# Changing a minibinder's side chains against an ant peptidylprolyl isomerase

A binding site made largely of loops, with acidic and aromatic side chains close together, poses a chemical problem: a partner must cover nonpolar surface while compensating the polar groups it takes out of water. The site here belongs to a peptidylprolyl isomerase from Myrmicinae ants, possibly one domain of it, and the partner was a helical minibinder of 93 residues. All structures and changes in binding described below were computed, and none was measured.

Target: MEDQPKEEWLDIIGNGQLMKKVIKKGTKDVKPIQKDICTLTFTGVLDDGTVVEDQDNVSIQLGDFEVVQGLDLTIPLMELGEIAEIRIDPRFSYGTHGEGSVPPNATITYTVELKAIKDSPDIESLSIKERRELG

Starting binder: SEELLLEERRRETEKYLDRFFQEIVDRIRAGEEFSEEEILRMVGPFIYRFGEDIGPVVFFKEMKEFFKKKGVKPKTAELVIRLFKRGWKKLLQ

Structure prediction before any mutation:
């Protein structure tokens, strides 16, 4: 059902390590920014087809280390409702350490749907409240 | 062998993380607070030494799992993790 106009792989940082291809276009110029809450559905696969991540309808704060760096850098380029393939070198994924079913030095290709964008509240005031709860 | 060297590096990293996270758990149990300056002094050396091996996604995933294993209350774990995330973000700026 993905009979879209041909889209090409975009080399986001110029060295082949972070590549993006639009599968389904989103709402023009409606894009998330840092600290926004994004609702995503995504699947990450290794080059051999092994599924290593599979999340449906999850909300994450952009730039809060809830997804690999490659996704944090690429999701701001996505439009609301867009589906994209994002190929991520291990430098921007799980590195030389790996994690769970992700082996060391693994390239991961994600298929990501950006389902919703929501502005985030002021984090500094939550910090003060959070400290009182510790003490 | 490359596989053996990678496994030794992973073990070293996990051992360091266990000690790092255990210190935090011990301070939580003692009722101690974490100042921003203290968090920066803890996280900075970690990033310097292991930052190319482990990024923040793995770090905070492992922290959350360690806190759960050690019986840290979920709300306390959330609060402490958020403080350390803020510290990490500050060091990247």
């Amino acid at each position: 059902m993905e009979d879209q106009p041909k889209e090409e792989w975009l080399d986001i940082i110029g060295n082949g390590q972070l590549m993006k291809k639009v599968i389904k276009k989103g709402t023009k110029d409606v894009k998330p920014i840092q600290k926004d809450i994004c609702t995503l559905t995504f699947t990450g696969v290794l080059d051999d087809g092994t599924v290593v991540e599979d999340q449906d309808n999850v909300s994450i704060q952009l730039g809060d280390f809830e997804v690999v760096q490659g996704l944090d850098l690429t999701i701001p380029l996505m439009e609301l409702g867009e589906i994209a393939e994002i190929r991520i070198d291990p430098r921007f994924s799980y590195g030389t350490h790996g994690e769970g079913s992700v082996p060391p030095n693994a390239t991961i290709t994600y298929t990501v749907e950006l389902k919703a964008i929501k502005d985030s509240p002021d984090i500094e005031s939550l910090s003060i409240k959070e400290r009182r709860e510790l003490g | 062998s490359e596989e053996l060297l990678l496994e030794e590096r992973r073990r070293e990293t996990e051992k360091y993380l266990d000690r790092f996270f255990q210190e935090i758990v011990d301070r939580i149990r003692a009722g101690e607070e974490f100042s921003e300056e203290e968090i920066l002094r803890m996280v900075g050396p970690f990033i310097y030494r292991f930052g190319e091996d482990i990024g923040p996604v793995v770090f905070f995933k492992e922290m959350k799992e360690f806190f759960k294993k050690k019986g840290v209350k979920p709300k306390t774990a959330e609060l402490v993790i958020r403080l350390f995330k803020r510290g990490w973000k500050k060091l990247l700026q």

In the starting model, the binder's third and fourth helices gathered around the target's Phe65, while its first helix lay against the target's His97. Each round changed the template, meaning the best binder so far.

## Round 1: Lys61 to Phe

Introducing Phe in place of Lys61 kept the predicted affinity about level. Both side chains lay against the target's Glu99 from the third helix, so the positive charge appeared to add little at this stage. Lys61 stayed.

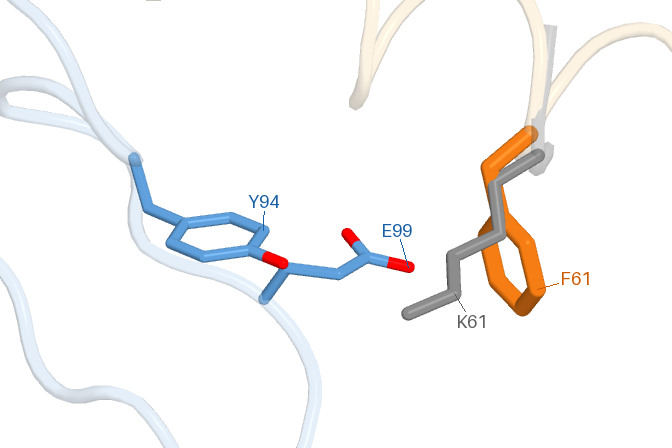
Lys61 to Phe near the target's Tyr94 and Glu99, with the old side chain gray, the new one orange and target residues blue. Dashes in these pictures mark polar contacts in a single prediction; the text goes by what most predictions agree on, which may be fewer bonds.

## Round 2: Arg86 to Ile

After Arg86 was changed to Ile, the computed affinity was much the same. This fourth-helix arginine had no steady partner, and isoleucine only grazed the target's Glu124. The change was not kept.

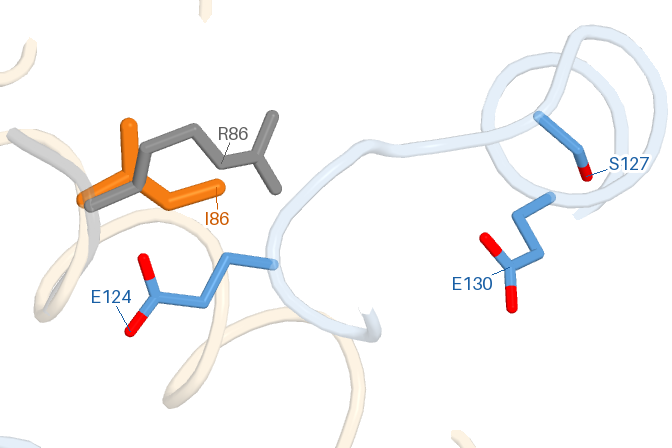
Arg86 to Ile near the target's Glu124, Ser127 and Glu130.

## Round 3: Lys89 to Arg

The Lys89 to Arg change greatly boosted predicted affinity and gave a new template. From the fourth helix, both residues formed a salt bridge with the target's Asp64 and packed against its Phe65. Arginine's broad guanidinium group may suit this acidic loop better, but the contacts did not explain so large a gain. Some even disappeared, including those with the target's His97 from Thr13 and with its Leu134 from Leu79.

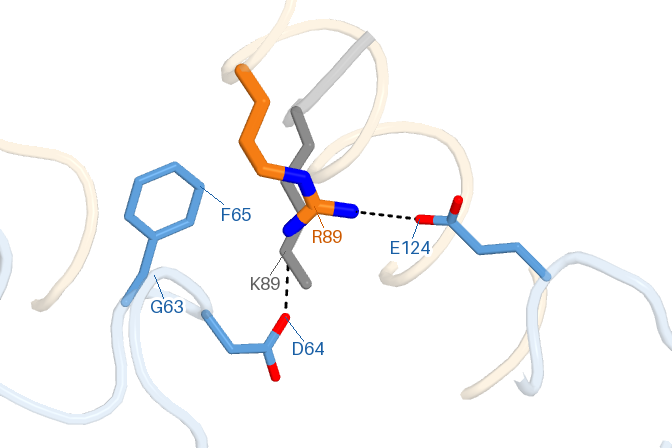
Lys89 to Arg with the target's Gly63, Asp64, Phe65 and Glu124.

## Round 4: Val57 to Lys

Val57 to Lys merited a look, because it improved modelled binding. Valine, in the third helix, had touched the target's Phe65, Val67 and Val68. Lysine packed along target residues Glu66, Val67, Val68 and Tyr94, hydrogen-bonded to that tyrosine and formed a salt bridge with the target's Glu53. Its hydrocarbon stem probably preserved the packing while its charged tip reached partners unavailable to valine. Arg89 also gained a hydrogen bond to the target's Gly63 backbone. Lys57 was carried forward.

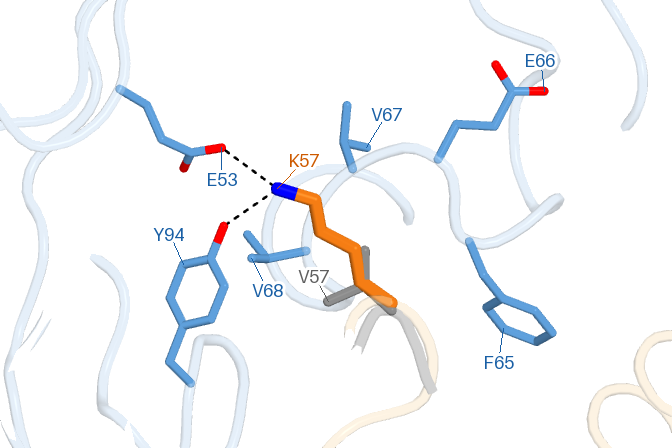
Val57 to Lys among the target's Glu53, Phe65, Glu66, Val67, Val68 and Tyr94.

## Round 5: Glu14 to Arg, Phe60 to Leu, Lys61 to Met

Introducing Arg14, Leu60 and Met61 together lowered the predicted affinity, and all were discarded. Leu60 still met the target's Phe65, but Arg14 lost glutamate's hydrogen bond to the target's His97, and Met61 could not keep the salt bridge that Lys61 now made with its Glu99. Lys57 also lost its salt bridge, and Lys85 its hydrogen bond to the target's Asp64 backbone. These polar losses plausibly mattered, though no single change could be blamed.

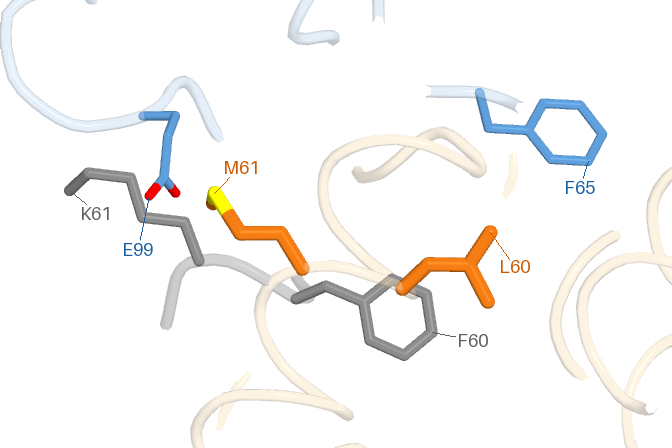
Phe60 to Leu and Lys61 to Met beside the target's Phe65 and Glu99.

## Round 6: Thr13 to Leu

After Thr13 became Leu, the expected affinity was about the same. Leucine reached from the first helix to the target's His97, which threonine no longer touched steadily. However, Glu14 and Ile54 lost their contacts with that histidine, perhaps cancelling the benefit. The template stood.

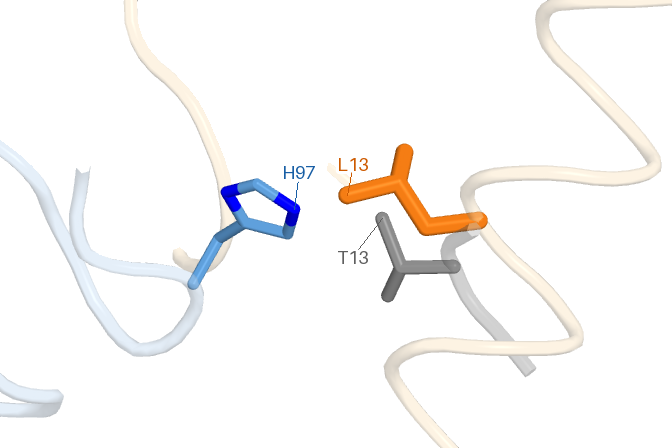
Thr13 to Leu beside the target's His97.

## Round 7: Ile54 to Thr, Pro56 to Val, Lys85 to His

The combination of Thr54, Val56 and His85 severely compromised predicted affinity and was dropped. In the template, Ile54 lay against the target's His97, Pro56 against its Phe65, and Lys85 gripped its Asp64 through both charge and a backbone hydrogen bond. The variant could not be placed reliably on the target, so its contacts and the cause of the loss remained uncertain.

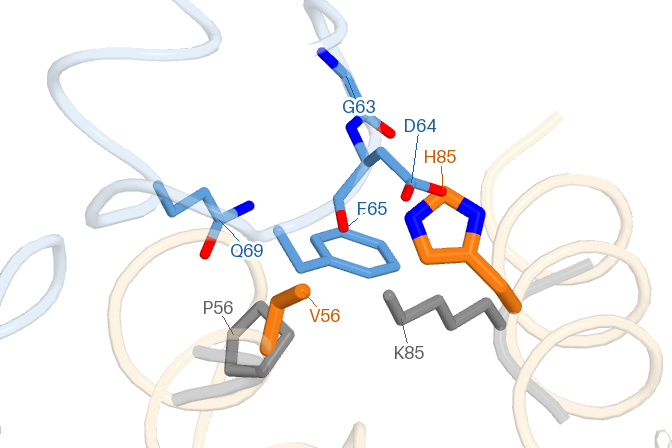
Lys85 to His and Pro56 to Val, laid onto the earlier design's pose, near the target's Gly63, Asp64, Phe65 and Gln69.

## Round 8: Arg10 to His, Thr13 to Leu, Trp88 to Tyr

The set of His10, Leu13 and Tyr88 deserved attention, because it improved computed binding. Arg10 had hydrogen-bonded to the target's His97 backbone; His10 instead bonded to the backbone and side chain of its Thr96, while still resting on His97. Leu13 also covered His97, although Glu14 lost its hydrogen bond there. Tyr88, like tryptophan, packed against the target's Phe65.

Compact histidine may fit this loop better than arginine. Yet only Leu13 had been tried alone, with little effect, so the credit belonged to the set. All three changes entered the template.

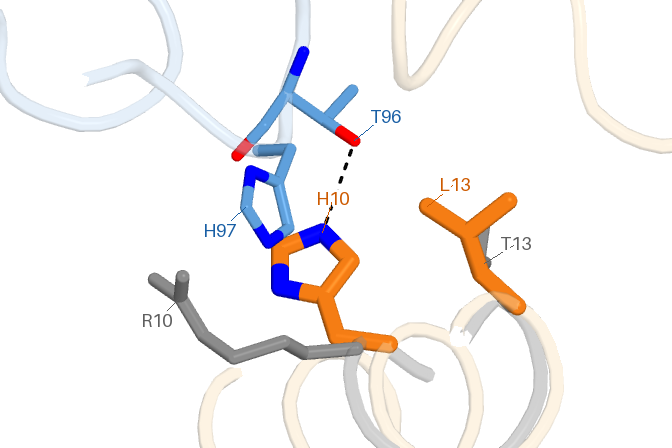
Arg10 to His and Thr13 to Leu beside the target's Thr96 and His97, with the old binder laid onto the new pose.

## Round 9: Arg89 to Gln

Introducing Gln at position 89 left the predicted affinity roughly unchanged. Arginine had by now formed salt bridges with the target's Asp64 and Glu124. Glutamine gave these up, kept the bond to the target's Gly63 backbone and packed on its Phe65. Despite round 3, a charge here seemed dispensable in this template. Arg89 was retained.

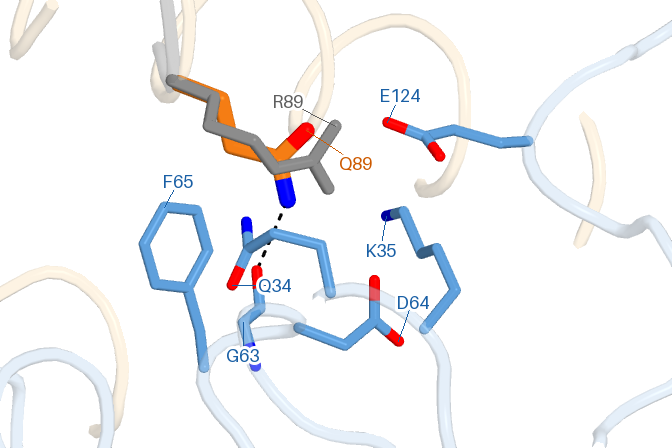
Arg89 to Gln near the target's Gly63, Asp64, Phe65 and Glu124.

## Round 10: Lys75 to Ile, Leu83 to Met, Arg89 to Ile

After the changes to Ile75, Met83 and Ile89, all in the fourth helix, modelled affinity was about the same. Position 75 had no steady target contact either way, and Met83 lost leucine's contact with the target's Leu126. Ile89 traded arginine's polar bonds for packing on the target's Phe65, which may have compensated. None was adopted.

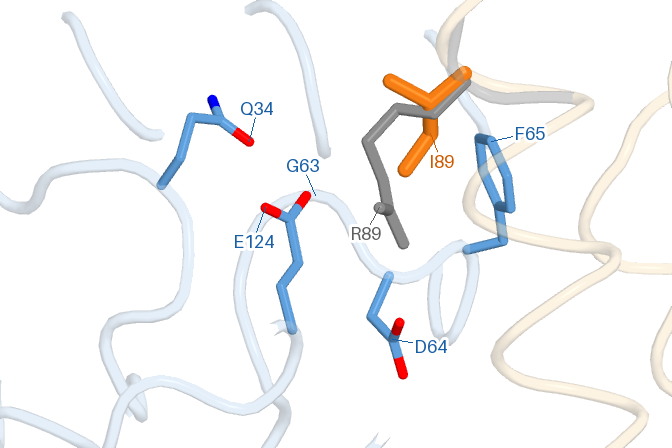
Arg89 to Ile near the target's Gly63, Asp64, Phe65 and Glu124.

## Round 11: Glu33 to Arg

The Glu33 to Arg change spared the predicted affinity. This loop glutamate only brushed the target's Arg131, and arginine found no steady partner, so reversing the charge probably disturbed little. Glu33 stayed.

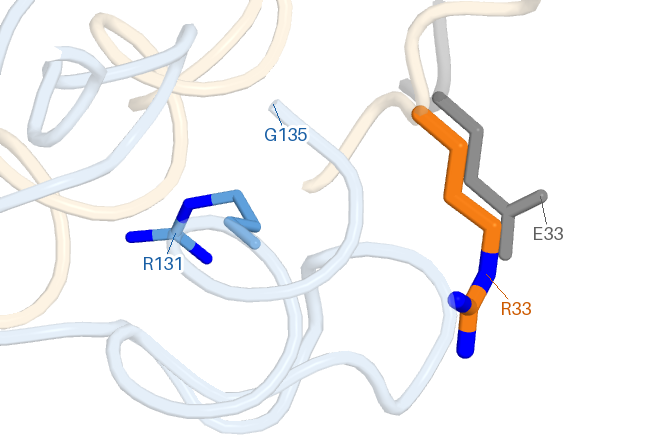
Glu33 to Arg near the target's Arg131 and Gly135.

## Round 12: Glu32 to Phe

Glu32 to Phe was instructive because it hardly moved computed binding. Neither residue made steady contact from this loop, leaving the ring no target surface to cover. It was not kept.

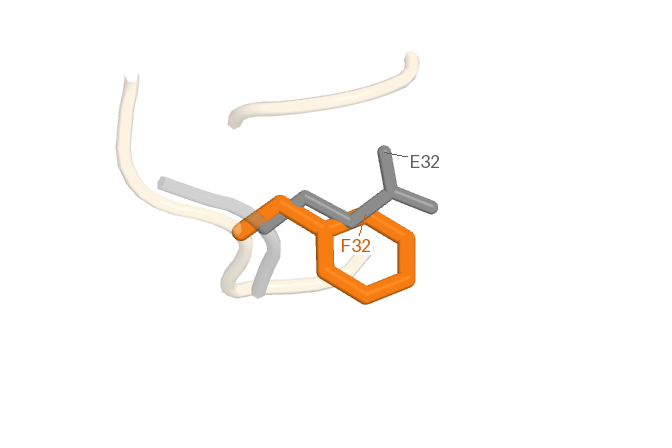
Glu32 to Phe, with no target residue close enough to be drawn.

## Round 13: Arg86 to Glu

Introducing Glu in place of Arg86 held the expected affinity about steady. Arginine now hydrogen-bonded to the target's Glu124 backbone but sat near the like charge of its Arg131. Glutamate instead paired with the target's Lys35, apparently an even exchange. Arg86 remained.

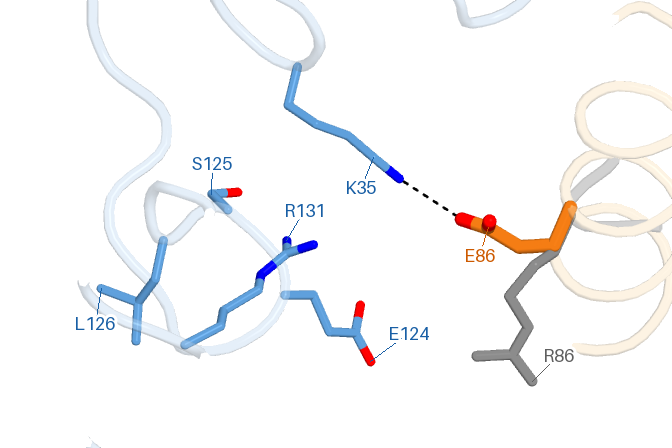
Arg86 to Glu near the target's Lys35, Glu124 and Arg131.

## Round 14: Glu14 to Ser

After Glu14 was shortened to Ser, predicted affinity was essentially the same. Glutamate had only skimmed the target's His97 since round 8, so serine's lack of contact probably cost little. The template was unchanged.

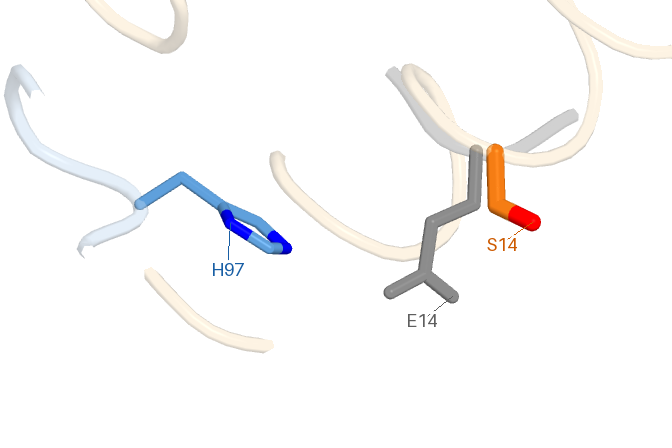
Glu14 to Ser near the target's His97.

## Round 15: Arg9 to Leu, Glu52 to Gln, Leu92 to Phe

The combination of Leu9, Gln52 and Phe92 sharply reduced modelled affinity and was rejected. Position 9 had no steady contact before or after. Glu52, in the second helix, had formed a salt bridge with the target's Arg91 and a backbone hydrogen bond with its Thr96, while Leu92 had packed on its Phe65. Neither replacement held any contact steadily. The binder shifted, and His10 left the target's Thr96 and His97; new packing on the target's His97 and Leu134 apparently did not compensate. Lost charge at 52 or added bulk at 92 could have contributed.

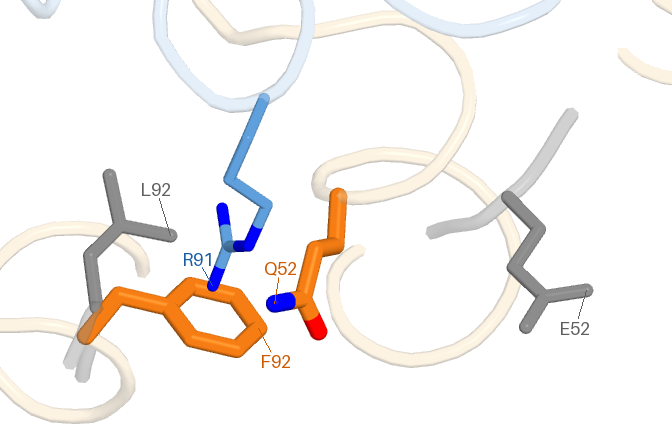
Glu52 to Gln and Leu92 to Phe, with the target's Arg91 and the old binder laid onto the new pose.

## Round 16: Glu33 to Asp

Glu33 to Asp was worth noting because it barely altered predicted binding. The shorter acid lost the glancing contact with the target's Arg131, again suggesting a peripheral position. It was set aside.

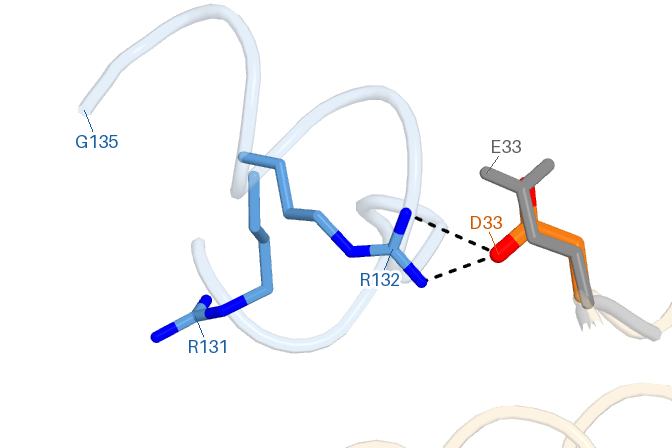
Glu33 to Asp near the target's Arg131, Arg132 and Gly135.

## Round 17: Leu13 to Phe, Lys85 to Arg, Arg89 to Asn

Introducing Phe13, Arg85 and Asn89 greatly lowered the computed affinity, so the template stood. Phe13 still covered the target's His97, but Ile54 no longer did. Arg85 kept lysine's bonds to the target's Asp64 while losing its packing on Phe65. Asn89 lost arginine's salt bridges but made the same contacts as the tolerated glutamine. That cast some suspicion on the bulkier residues at 13 and 85, though neither was tested alone.

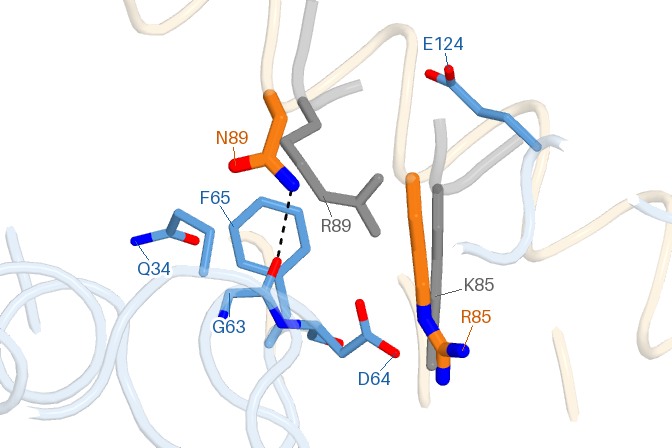
Arg89 to Asn and Lys85 to Arg near the target's Gly63, Asp64, Phe65 and Glu124.

## Round 18: Leu13 to Met, Glu14 to Arg, Arg86 to Ile

After the changes to Met13, Arg14 and Ile86, predicted affinity was about the same. Methionine took over leucine's packing on the target's His97, and Arg14 gained a hydrogen bond to it. Ile86 lost the bond to the target's Glu124, and His10 the bond to its Thr96 backbone. Gains and losses may have balanced, and nothing was carried forward.

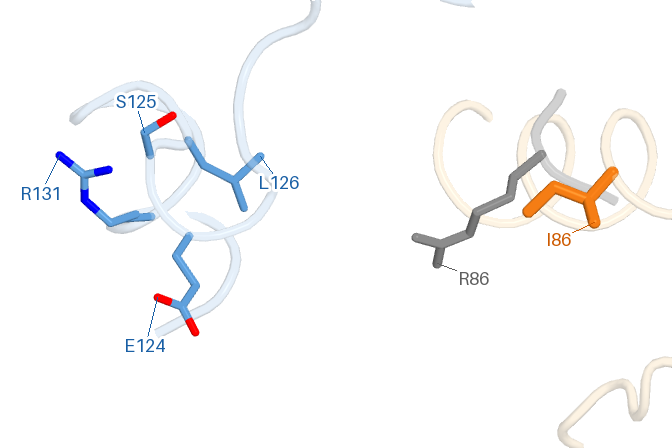
Arg86 to Ile near the target's Glu124, Ser125, Leu126 and Arg131.

## Round 19: Arg82 to Ser, Lys85 to Val, Leu92 to Ala

The combination of Ser82, Val85 and Ala92 compromised modelled affinity and was discarded. Ser82 gave up only arginine's light contacts around the target's Glu124 and Glu130. Val85 still packed on the target's Asp64 and Phe65 but lost lysine's salt bridge and hydrogen bond, and Ala92 no longer reached Phe65. A looser hold on that loop was a likely, though unisolated, cause.

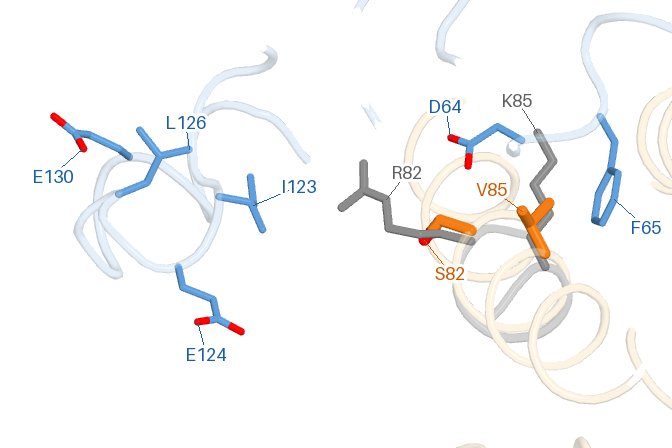
Lys85 to Val and Arg82 to Ser near the target's Asp64, Phe65, Glu124 and Glu130.

## The resulting binder

The best design was the template from round 8, carrying Arg10 to His, Thr13 to Leu, Val57 to Lys, Trp88 to Tyr and Lys89 to Arg. It was predicted to bind far better than the starting binder, with a confidently modelled interface.

Final binder: SEELLLEERHRELEKYLDRFFQEIVDRIRAGEEFSEEEILRMVGPFIYRFGEDIGPKVFFKEMKEFFKKKGVKPKTAELVIRLFKRGYRKLLQ

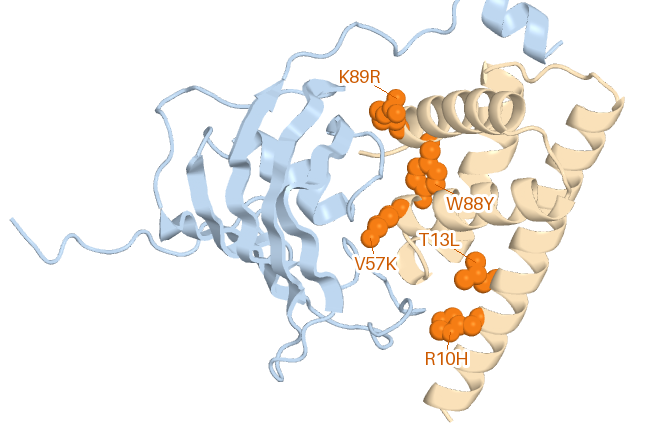
The final complex, with the target pale blue, the binder pale orange and side chains that differ from the start as orange spheres.

## What this target asked of a binder

The predictions favored a hold on two target loops. In the first, the target's Phe65 was surrounded by the binder's nonpolar or aromatic Pro56, Phe60, Tyr88 and Leu92, while its Asp64 paired with Lys85 and Arg89. Arginine was strongly preferred to lysine at 89, although glutamine, and isoleucine within a set, were later tolerated. Nearby, position 57 favored lysine, long enough to pack on the target's valines and reach its Glu53 and Tyr94.

In the second loop, the target's Thr96 took hydrogen bonds from the binder's His10, Glu52 and Asp53, and its His97 was covered by aliphatic Leu13 and Ile54. The binder's acidic Glu52 and basic Lys61 complemented the target's Arg91 and Glu99.

Binder positions 14, 32, 33 and 86 offered little predicted gain with the residues tried. The changes to avoid were combinations that disturbed contacts on both loops or stripped polar bonds from the target's Asp64. Every set that replaced Lys85 or Leu92 was predicted to bind worse, so the models favored keeping both, although neither was changed alone.